# Fitting a helical minibinder to a DUF1499 protein

How does a small protein grip a surface where greasy side chains lie right beside charged ones? That was the problem posed by this site on a DUF1499 domain-containing protein from Vibrionaceae. Its loops and strands offered phenylalanine, valine and leucine to bury, among lysines, arginines and aspartates that needed water or a polar partner.

The target sequence: MLKPLALLMASALVVGCSNGETVMSDRSILPCADKPNCVSTQDGREKYSLAPFVLKPNATLEAIETVALNLGRAKTADRQENYLRIEYTSKVFRFVDDLELRIIDDKLIVRSESRTGHSDLGVNRKRADALRAALLAAGLI

The starting binder, 64 residues long: QDPDYQALRAALSDEQIAELRVLFDEVSEEAGFEAMIKMLGGNEELIAKAKRFLEKARERLAKQ

Structure prediction before any mutation:
């Protein structure tokens, strides 16, 4: 060897340790927890379930993002190749709901969940229904 | 952080907070404020905190 052992030592070691403690940010493929503040296409329980979103071939992550951002006071908080996390913030108390979207094959995996409180009084289901209607109107589903 | 916010969060139940969230976001500021004042039950100190907190929220939202 050849290459400076110091390079491998310095760079790899620090990154590895930090990654072991990172928050699990992508929860899109997980079912909801038990609080009535979440809906998901990946949850089979009627209270939490969403019917599938079947994408048209022309649907892109960028087009889906544009539609989702118009549903409320929203910003994209995480974007990866086939994944979005969009935060919706309430006006006065600034509570945050997370909308997580993942494209797998011709399906859009959807999860919408409040960060705080017990009941969302149907807000997350209302958002998911609005997303479905808007994606349909945009010709993406 | 904001003592008014903290006092209001301590005085209001999770159910009341969820209801206020819907009223402020989906109905109107007036509907949300009127409901909040009613929930505080005539507690003048908490009502004063609510008025200050709402005014700070209005200022923040006006800058956006």
């Amino acid at each position: 060897m050849l290459k400076p052992l110091a390079l491998l030592m310095a760079s790899a070691l620090v990154v590895g340790c930090s990654n072991g403690e990172t928050v699990m940010s992508d929860r899109s493929i997980l079912p909801c927890a038990d609080k009535p503040n979440c809906v998901s296409t990946q949850d089979g329980r009627e209270k939490y379930s969403l019917a599938p979103f079947v994408l048209k071939p022309n649907a892109t992550l960028e087009a889906i993002e544009t539609v989702a951002l118009n549903l409320g006071r929203a910003k994209t908080a995480d974007r990866q190749e086939n994944y979005l996390r969009i935060e919706y913030t309430s006006k006065v108390f600034r509570f945050v709901d997370d909308l997580e979207l993942r494209i797998i094959d011709d399906k859009l995996i959807v999860r919408s969940e409040s960060r705080t409180g017990h009941s969302d009084l149907g807000v997350n289901r209302k958002r998911a229904d609005a997303l479905r209607a808007a994606l349909l109107a945009a010709g993406l589903i | 952080q904001d003592p008014d916010y903290q006092a209001l969060r301590a005085a209001l139940s999770d159910e009341q907070i969820a209801e206020l969230r819907v009223l402020f976001d989906e109905v109107s500021e007036e509907a949300g404020f009127e409901a909040m004042i009613k929930m505080l039950g005539g507690n003048e100190e908490l009502i004063a905190k609510a008025k200050r907190f709402l005014e700070k929220a209005r200022e923040r939202l006006a800058k956006q």

Every structure here was predicted, and every verdict on binding was computed from those models rather than measured.

At the start, binder helices 1, 2 and 4 gathered around the target's Lys91–Phe95 stretch. Helix 2 also lay against target Leu121 and formed salt bridges with target Asp97 and Lys126. A script chose the substitutions, building each design on the best so far, which I'll call the incumbent.

## p.Asp25His + p.Glu26Tyr

If p.Asp25His + p.Glu26Tyr was applied to the binder, predicted binding fell sharply. On helix 2, Asp25 had rested against target Ser90 and Lys91, hydrogen-bonding to the latter's backbone, while Glu26 had paired with target Lys126. Without these carboxylates, the model found no reliable placement. Losing either polar link could have been responsible.

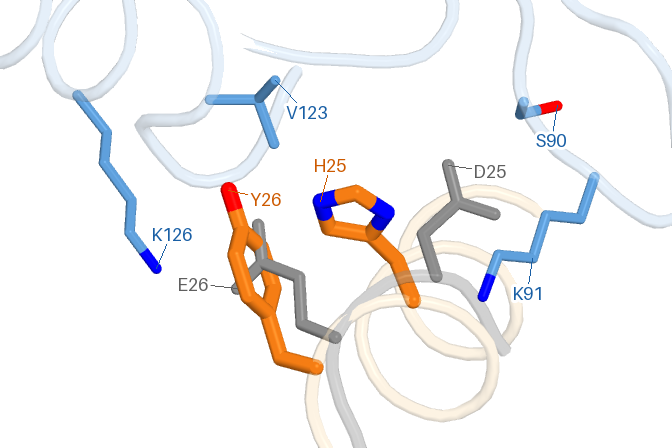
The p.Asp25His + p.Glu26Tyr variant is laid onto the earlier pose, with old side chains gray, new ones orange, and target Ser90, Lys91, Val123 and Lys126 blue. Here and below, any dashes link polar atoms that lie close in one sampled model; the text follows the consensus of the predictions, so the two can differ.

## p.Arg9Gln + p.Phe24Trp

Swapped into the incumbent, p.Arg9Gln + p.Phe24Trp severely impaired modelled binding. Arg9 on helix 1 had leaned on target Phe95, and Phe24 on helix 2 had nestled against target Val92 and Phe93. The new pose was uncertain. Perhaps the larger indole did not fit, although the loss of arginine may also have mattered.

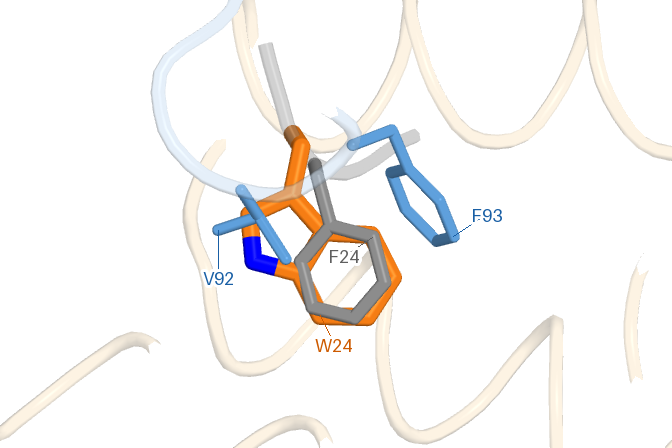
Binder p.Phe24Trp appears beside target Val92 and Phe93.

## p.Ile37Leu + p.Leu46Ile

It seemed from the prediction that the p.Ile37Leu + p.Leu46Ile variant bound less strongly than the incumbent. These positions, on helices 3 and 4, had no consistent contact with the target before or after. Yet binder Ile17 lost its contact with target Phe93, suggesting that altered side-chain branching shifted the binder's own packing.

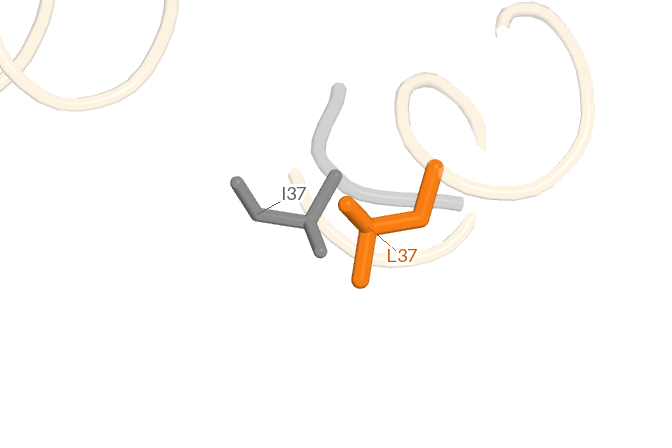
Binder p.Ile37Leu is shown with no target residue near enough to draw.

## p.Ala18Thr + p.Met36Val

In the binder, p.Ala18Thr + p.Met36Val was expected to lower affinity greatly. On helix 2, Thr18 kept alanine's contact with target Leu121, reached Asp120 and hydrogen-bonded to the backbone of Ser119. On helix 3, Val36 lost methionine's glancing touch on target Phe93, while binder Leu8 came against that ring. These apparent gains did not explain the result.

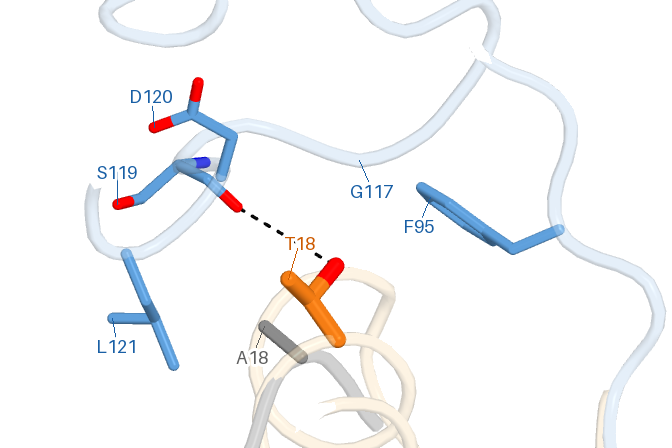
Binder p.Ala18Thr is shown near target Ser119, Asp120 and Leu121.

## p.Leu8Phe + p.Val27His

Adding p.Leu8Phe + p.Val27His made predicted binding tighter, and this design replaced the start as incumbent. Leu8 on helix 1 had made no lasting contact, whereas Phe8 reached target Phe93. Position 27 on helix 2 stayed off the target, and binder Arg9 let go of target Phe95. Aromatic packing was a plausible source of the gain, but neither substitution was tried alone.

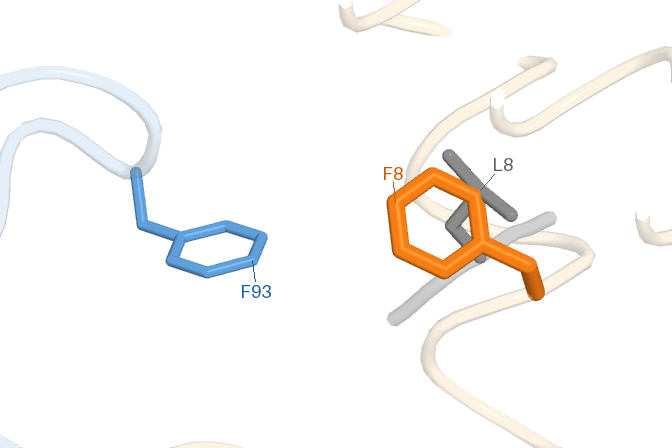
Binder p.Leu8Phe appears with target Phe93.

## p.Leu61Ala

The p.Leu61Ala variant, built from the new incumbent, was predicted to be much the weaker binder. Leu61 on helix 4 had lain against target Lys91, whose long side chain offers hydrocarbon as well as charge. Alanine fell short. Binder Ala57 also lost target Val92, and binder Arg60 lost its hydrogen bond to the Lys91 backbone, so leucine probably steadied this end of the helix.

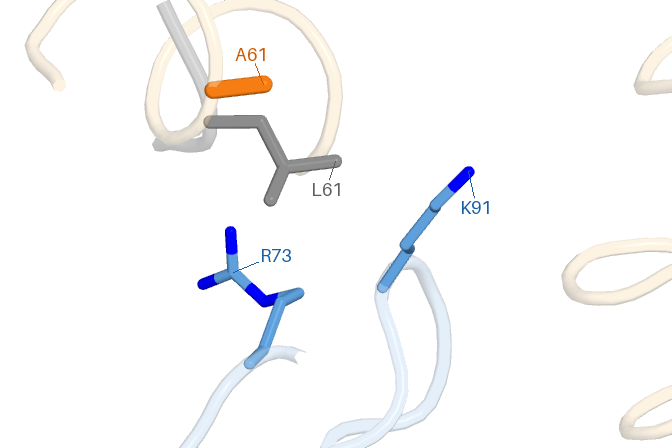
Binder p.Leu61Ala is shown alongside target Arg73 and Lys91.

## p.Phe24Lys

If p.Phe24Lys was applied, computed binding dropped steeply. The helix 2 ring that had covered target Val92 and Phe93 became a flexible, charged chain, and no convincing complex emerged. This substitution stood alone, so the loss belonged to position 24. The likely cost was giving up hydrophobic packing while bringing a charge to a nonpolar surface.

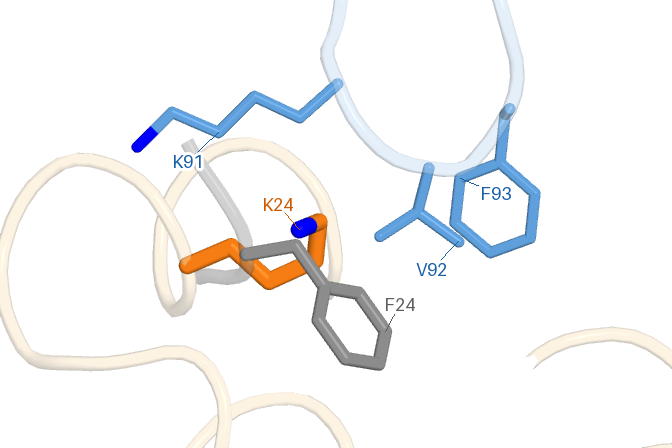
The p.Phe24Lys variant is overlaid on the earlier pose beside target Lys91, Val92 and Phe93.

## p.Val22Ile

Swapped into the incumbent, p.Val22Ile boosted predicted binding and was carried forward. Valine on helix 2 had touched target Leu121; isoleucine kept that contact and extended to target Val123. The extra carbon apparently covered more of this hydrophobic patch without disturbing the existing fit.

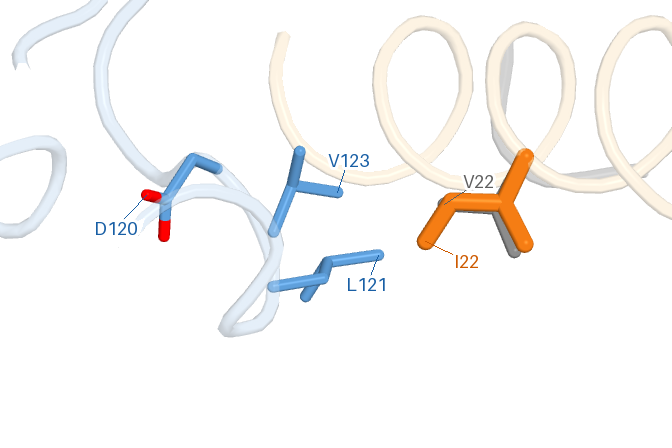
Binder p.Val22Ile appears with target Asp120, Leu121 and Val123.

## p.Phe24Ile + p.Arg60Trp

In the model, the p.Phe24Ile + p.Arg60Trp variant seemed to bind far less strongly than the incumbent. Arg60 on helix 4 had hydrogen-bonded to the backbone of target Lys91 and Val92, and lain against target Arg94 despite their like charges. Tryptophan probably could not reproduce those bonds, nor isoleucine the broad face of binder Phe24. No dependable pose remained, and the two effects could not be separated.

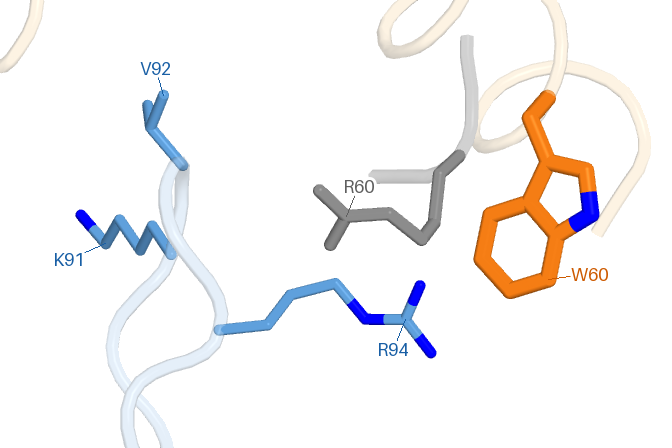
Binder p.Arg60Trp is laid onto the earlier pose near target Lys91, Val92 and Arg94.

## p.Asp14Asn + p.Phe53Leu

The pair p.Asp14Asn + p.Phe53Leu was expected to reduce affinity substantially. Asp14 on helix 2 had only grazed target His118, whereas Phe53 on helix 4 had pressed against target Val92 and Phe93. The variant could not be placed with confidence. I suspected the missing ring, though the lost charge could have contributed.

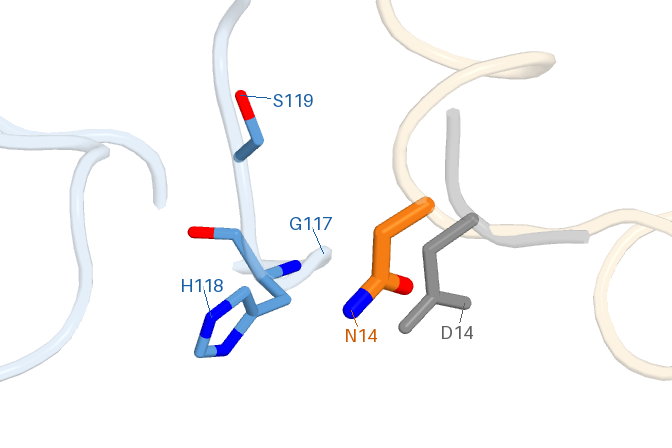
Binder p.Asp14Asn is shown near target Gly117, His118 and Ser119.

## p.Leu20Lys + p.Phe53Ala

Adding p.Leu20Lys + p.Phe53Ala made modelled binding far weaker. Binder Leu20, on helix 2, and Phe53 had both helped enclose target Phe93. One became charged, the other shrank to a methyl group, and the binding geometry became uncertain. Together they probably dismantled part of the pocket around that ring.

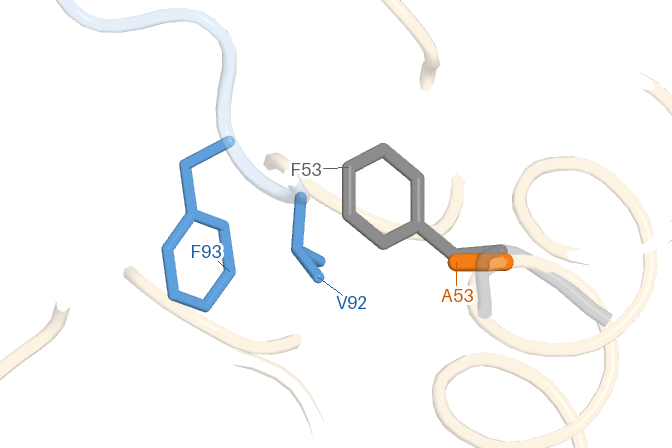
Binder p.Phe53Ala is superimposed on the earlier pose with target Val92 and Phe93.

## p.Phe8Trp + p.Leu61Met

Built from the incumbent, the p.Phe8Trp + p.Leu61Met variant was computed to be a much weaker binder. Trp8 still met target Phe93, and Met61 still met target Lys91. Hydrogen bonds even appeared between binder Asp14 and the backbone of target His118, and between the backbone of binder Asp25 and target Lys91. The contacts left this loss unexplained.

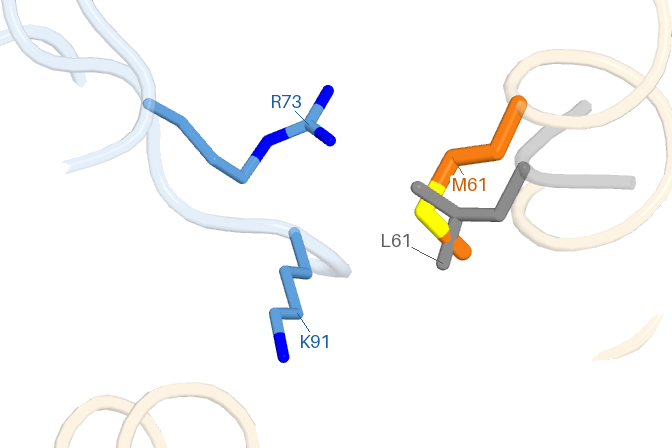
Binder p.Leu61Met appears beside target Arg73 and Lys91.

## p.Glu15Gln + p.Phe53Val

When p.Glu15Gln + p.Phe53Val was applied, predicted binding went down a long way. Glu15 on helix 2 had rested on target Leu121, and glutamine is close to it in shape. Valine, however, is much smaller than the phenylalanine that had spanned target Val92 and Phe93. No trustworthy pose emerged, and position 53 was again the likelier, though unproven, cause.

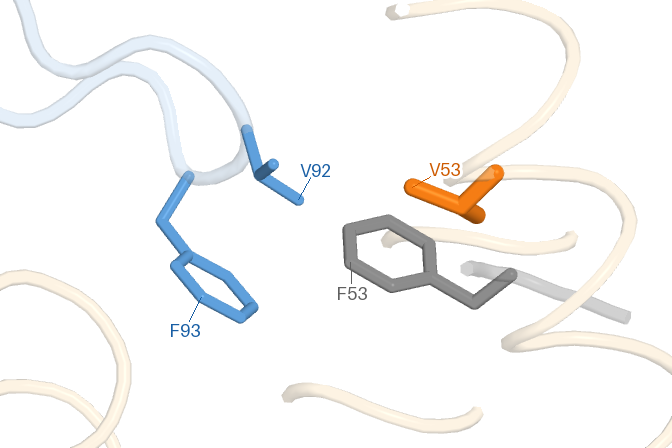
Binder p.Phe53Val is shown with target Val92 and Phe93.

## p.Phe33Leu + p.Gln64Glu

Introduced into the incumbent, p.Phe33Leu + p.Gln64Glu improved computed binding, and both substitutions were kept. At the binder's tail, Gln64 had hydrogen-bonded to target Arg73; Glu64 made that a salt bridge. Position 33 on helix 3 made no regular target contact in either form. Charge pairing offered a natural explanation, although an internal effect of Leu33 remained possible.

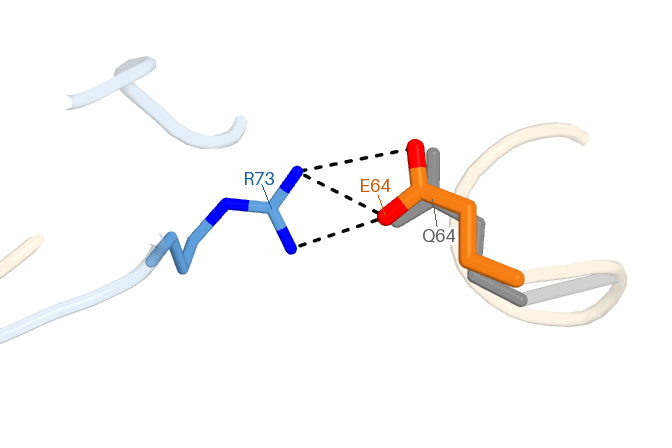
Binder p.Gln64Glu appears alongside target Arg73.

## p.Ile17Tyr

It seemed that the p.Ile17Tyr variant bound far more weakly than the incumbent, according to the prediction. Ile17 on helix 2 had fitted against target Phe93 and Phe95. With tyrosine there, the model settled on no clear arrangement. Aromatic neighbours did not guarantee room for another ring, and its bulk or its hydroxyl may have been the obstacle.

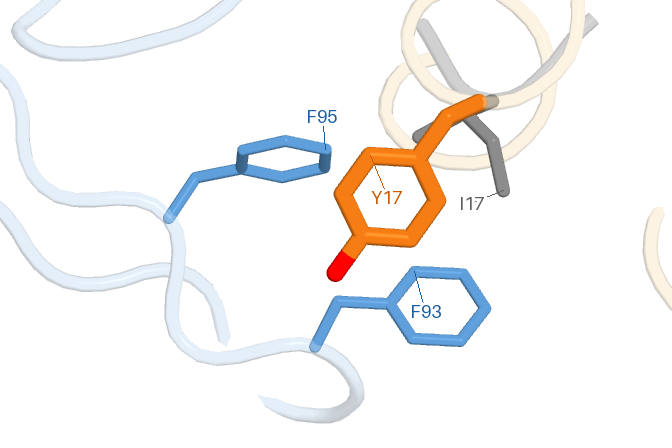
Binder p.Ile17Tyr is shown near target Phe93 and Phe95.

## p.Phe24Met + p.Asp25Thr

In the binder, p.Phe24Met + p.Asp25Thr was expected to cut affinity sharply. Methionine replaced the rigid ring facing target Val92 and Phe93, and threonine replaced the aspartate that had hydrogen-bonded to the backbone of target Lys91. The resulting pose was unreliable. Keeping one position greasy and the other polar was apparently not enough.

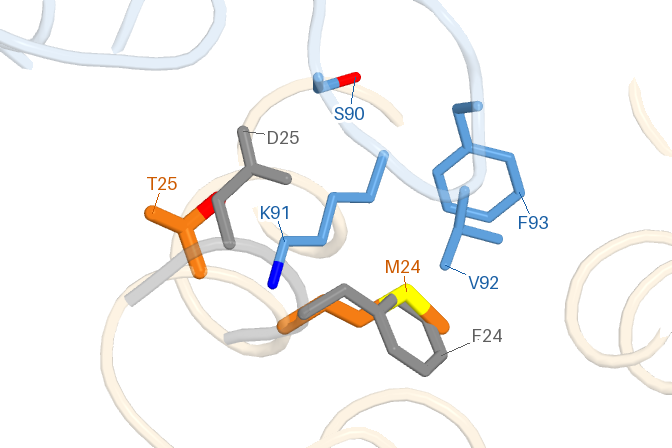
Binder p.Phe24Met + p.Asp25Thr appears with target Ser90, Lys91, Val92 and Phe93.

## p.Leu8Phe + p.Val22Ile + p.Val27His + p.Phe33Leu + p.Gln64Glu

These substitutions together made the best design, which had a confidently modelled interface and was predicted to bind far better than the start.

Its sequence: QDPDYQAFRAALSDEQIAELRILFDEHSEEAGLEAMIKMLGGNEELIAKAKRFLEKARERLAKE

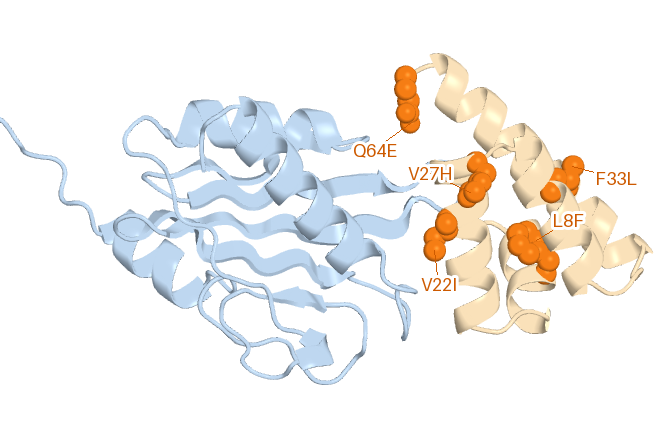
The whole final complex shows the target in pale blue and the binder in pale orange, with side chains that differ from the start as orange spheres.

So what did this target want? The predictions favored a closely fitted hydrophobic pocket around target Val92 and Phe93, lined by binder Tyr5, Phe8, Ile17, Leu20, Phe24, Phe53, Leu54 and Ala57. The clearest cases were a branched aliphatic chain at 17 and phenylalanine at 24, each tested by a lone substitution. Phenylalanine also looked preferable at 8 and 53, though only paired substitutions probed them.

Beyond that pocket, the models favored binder Ile22 reaching across target Leu121 and Val123, and binder Leu61 lying against target Lys91. The best design also supplied polar partners: binder Asp25 and Arg60 held the target loop's backbone, while binder Arg21, Glu26 and Glu64 paired with target Asp97, Lys126 and Arg73, respectively.

The predictions argued against putting charge into the pocket, enlarging or shrinking its phenylalanines, shortening binder Leu61, or removing the binder's acids at 25 and 26, although several of those warnings came from paired substitutions. Nor did extra hydrogen bonds ensure a better prediction. What fared best was modestly extending the existing packing and matching charge at its edge.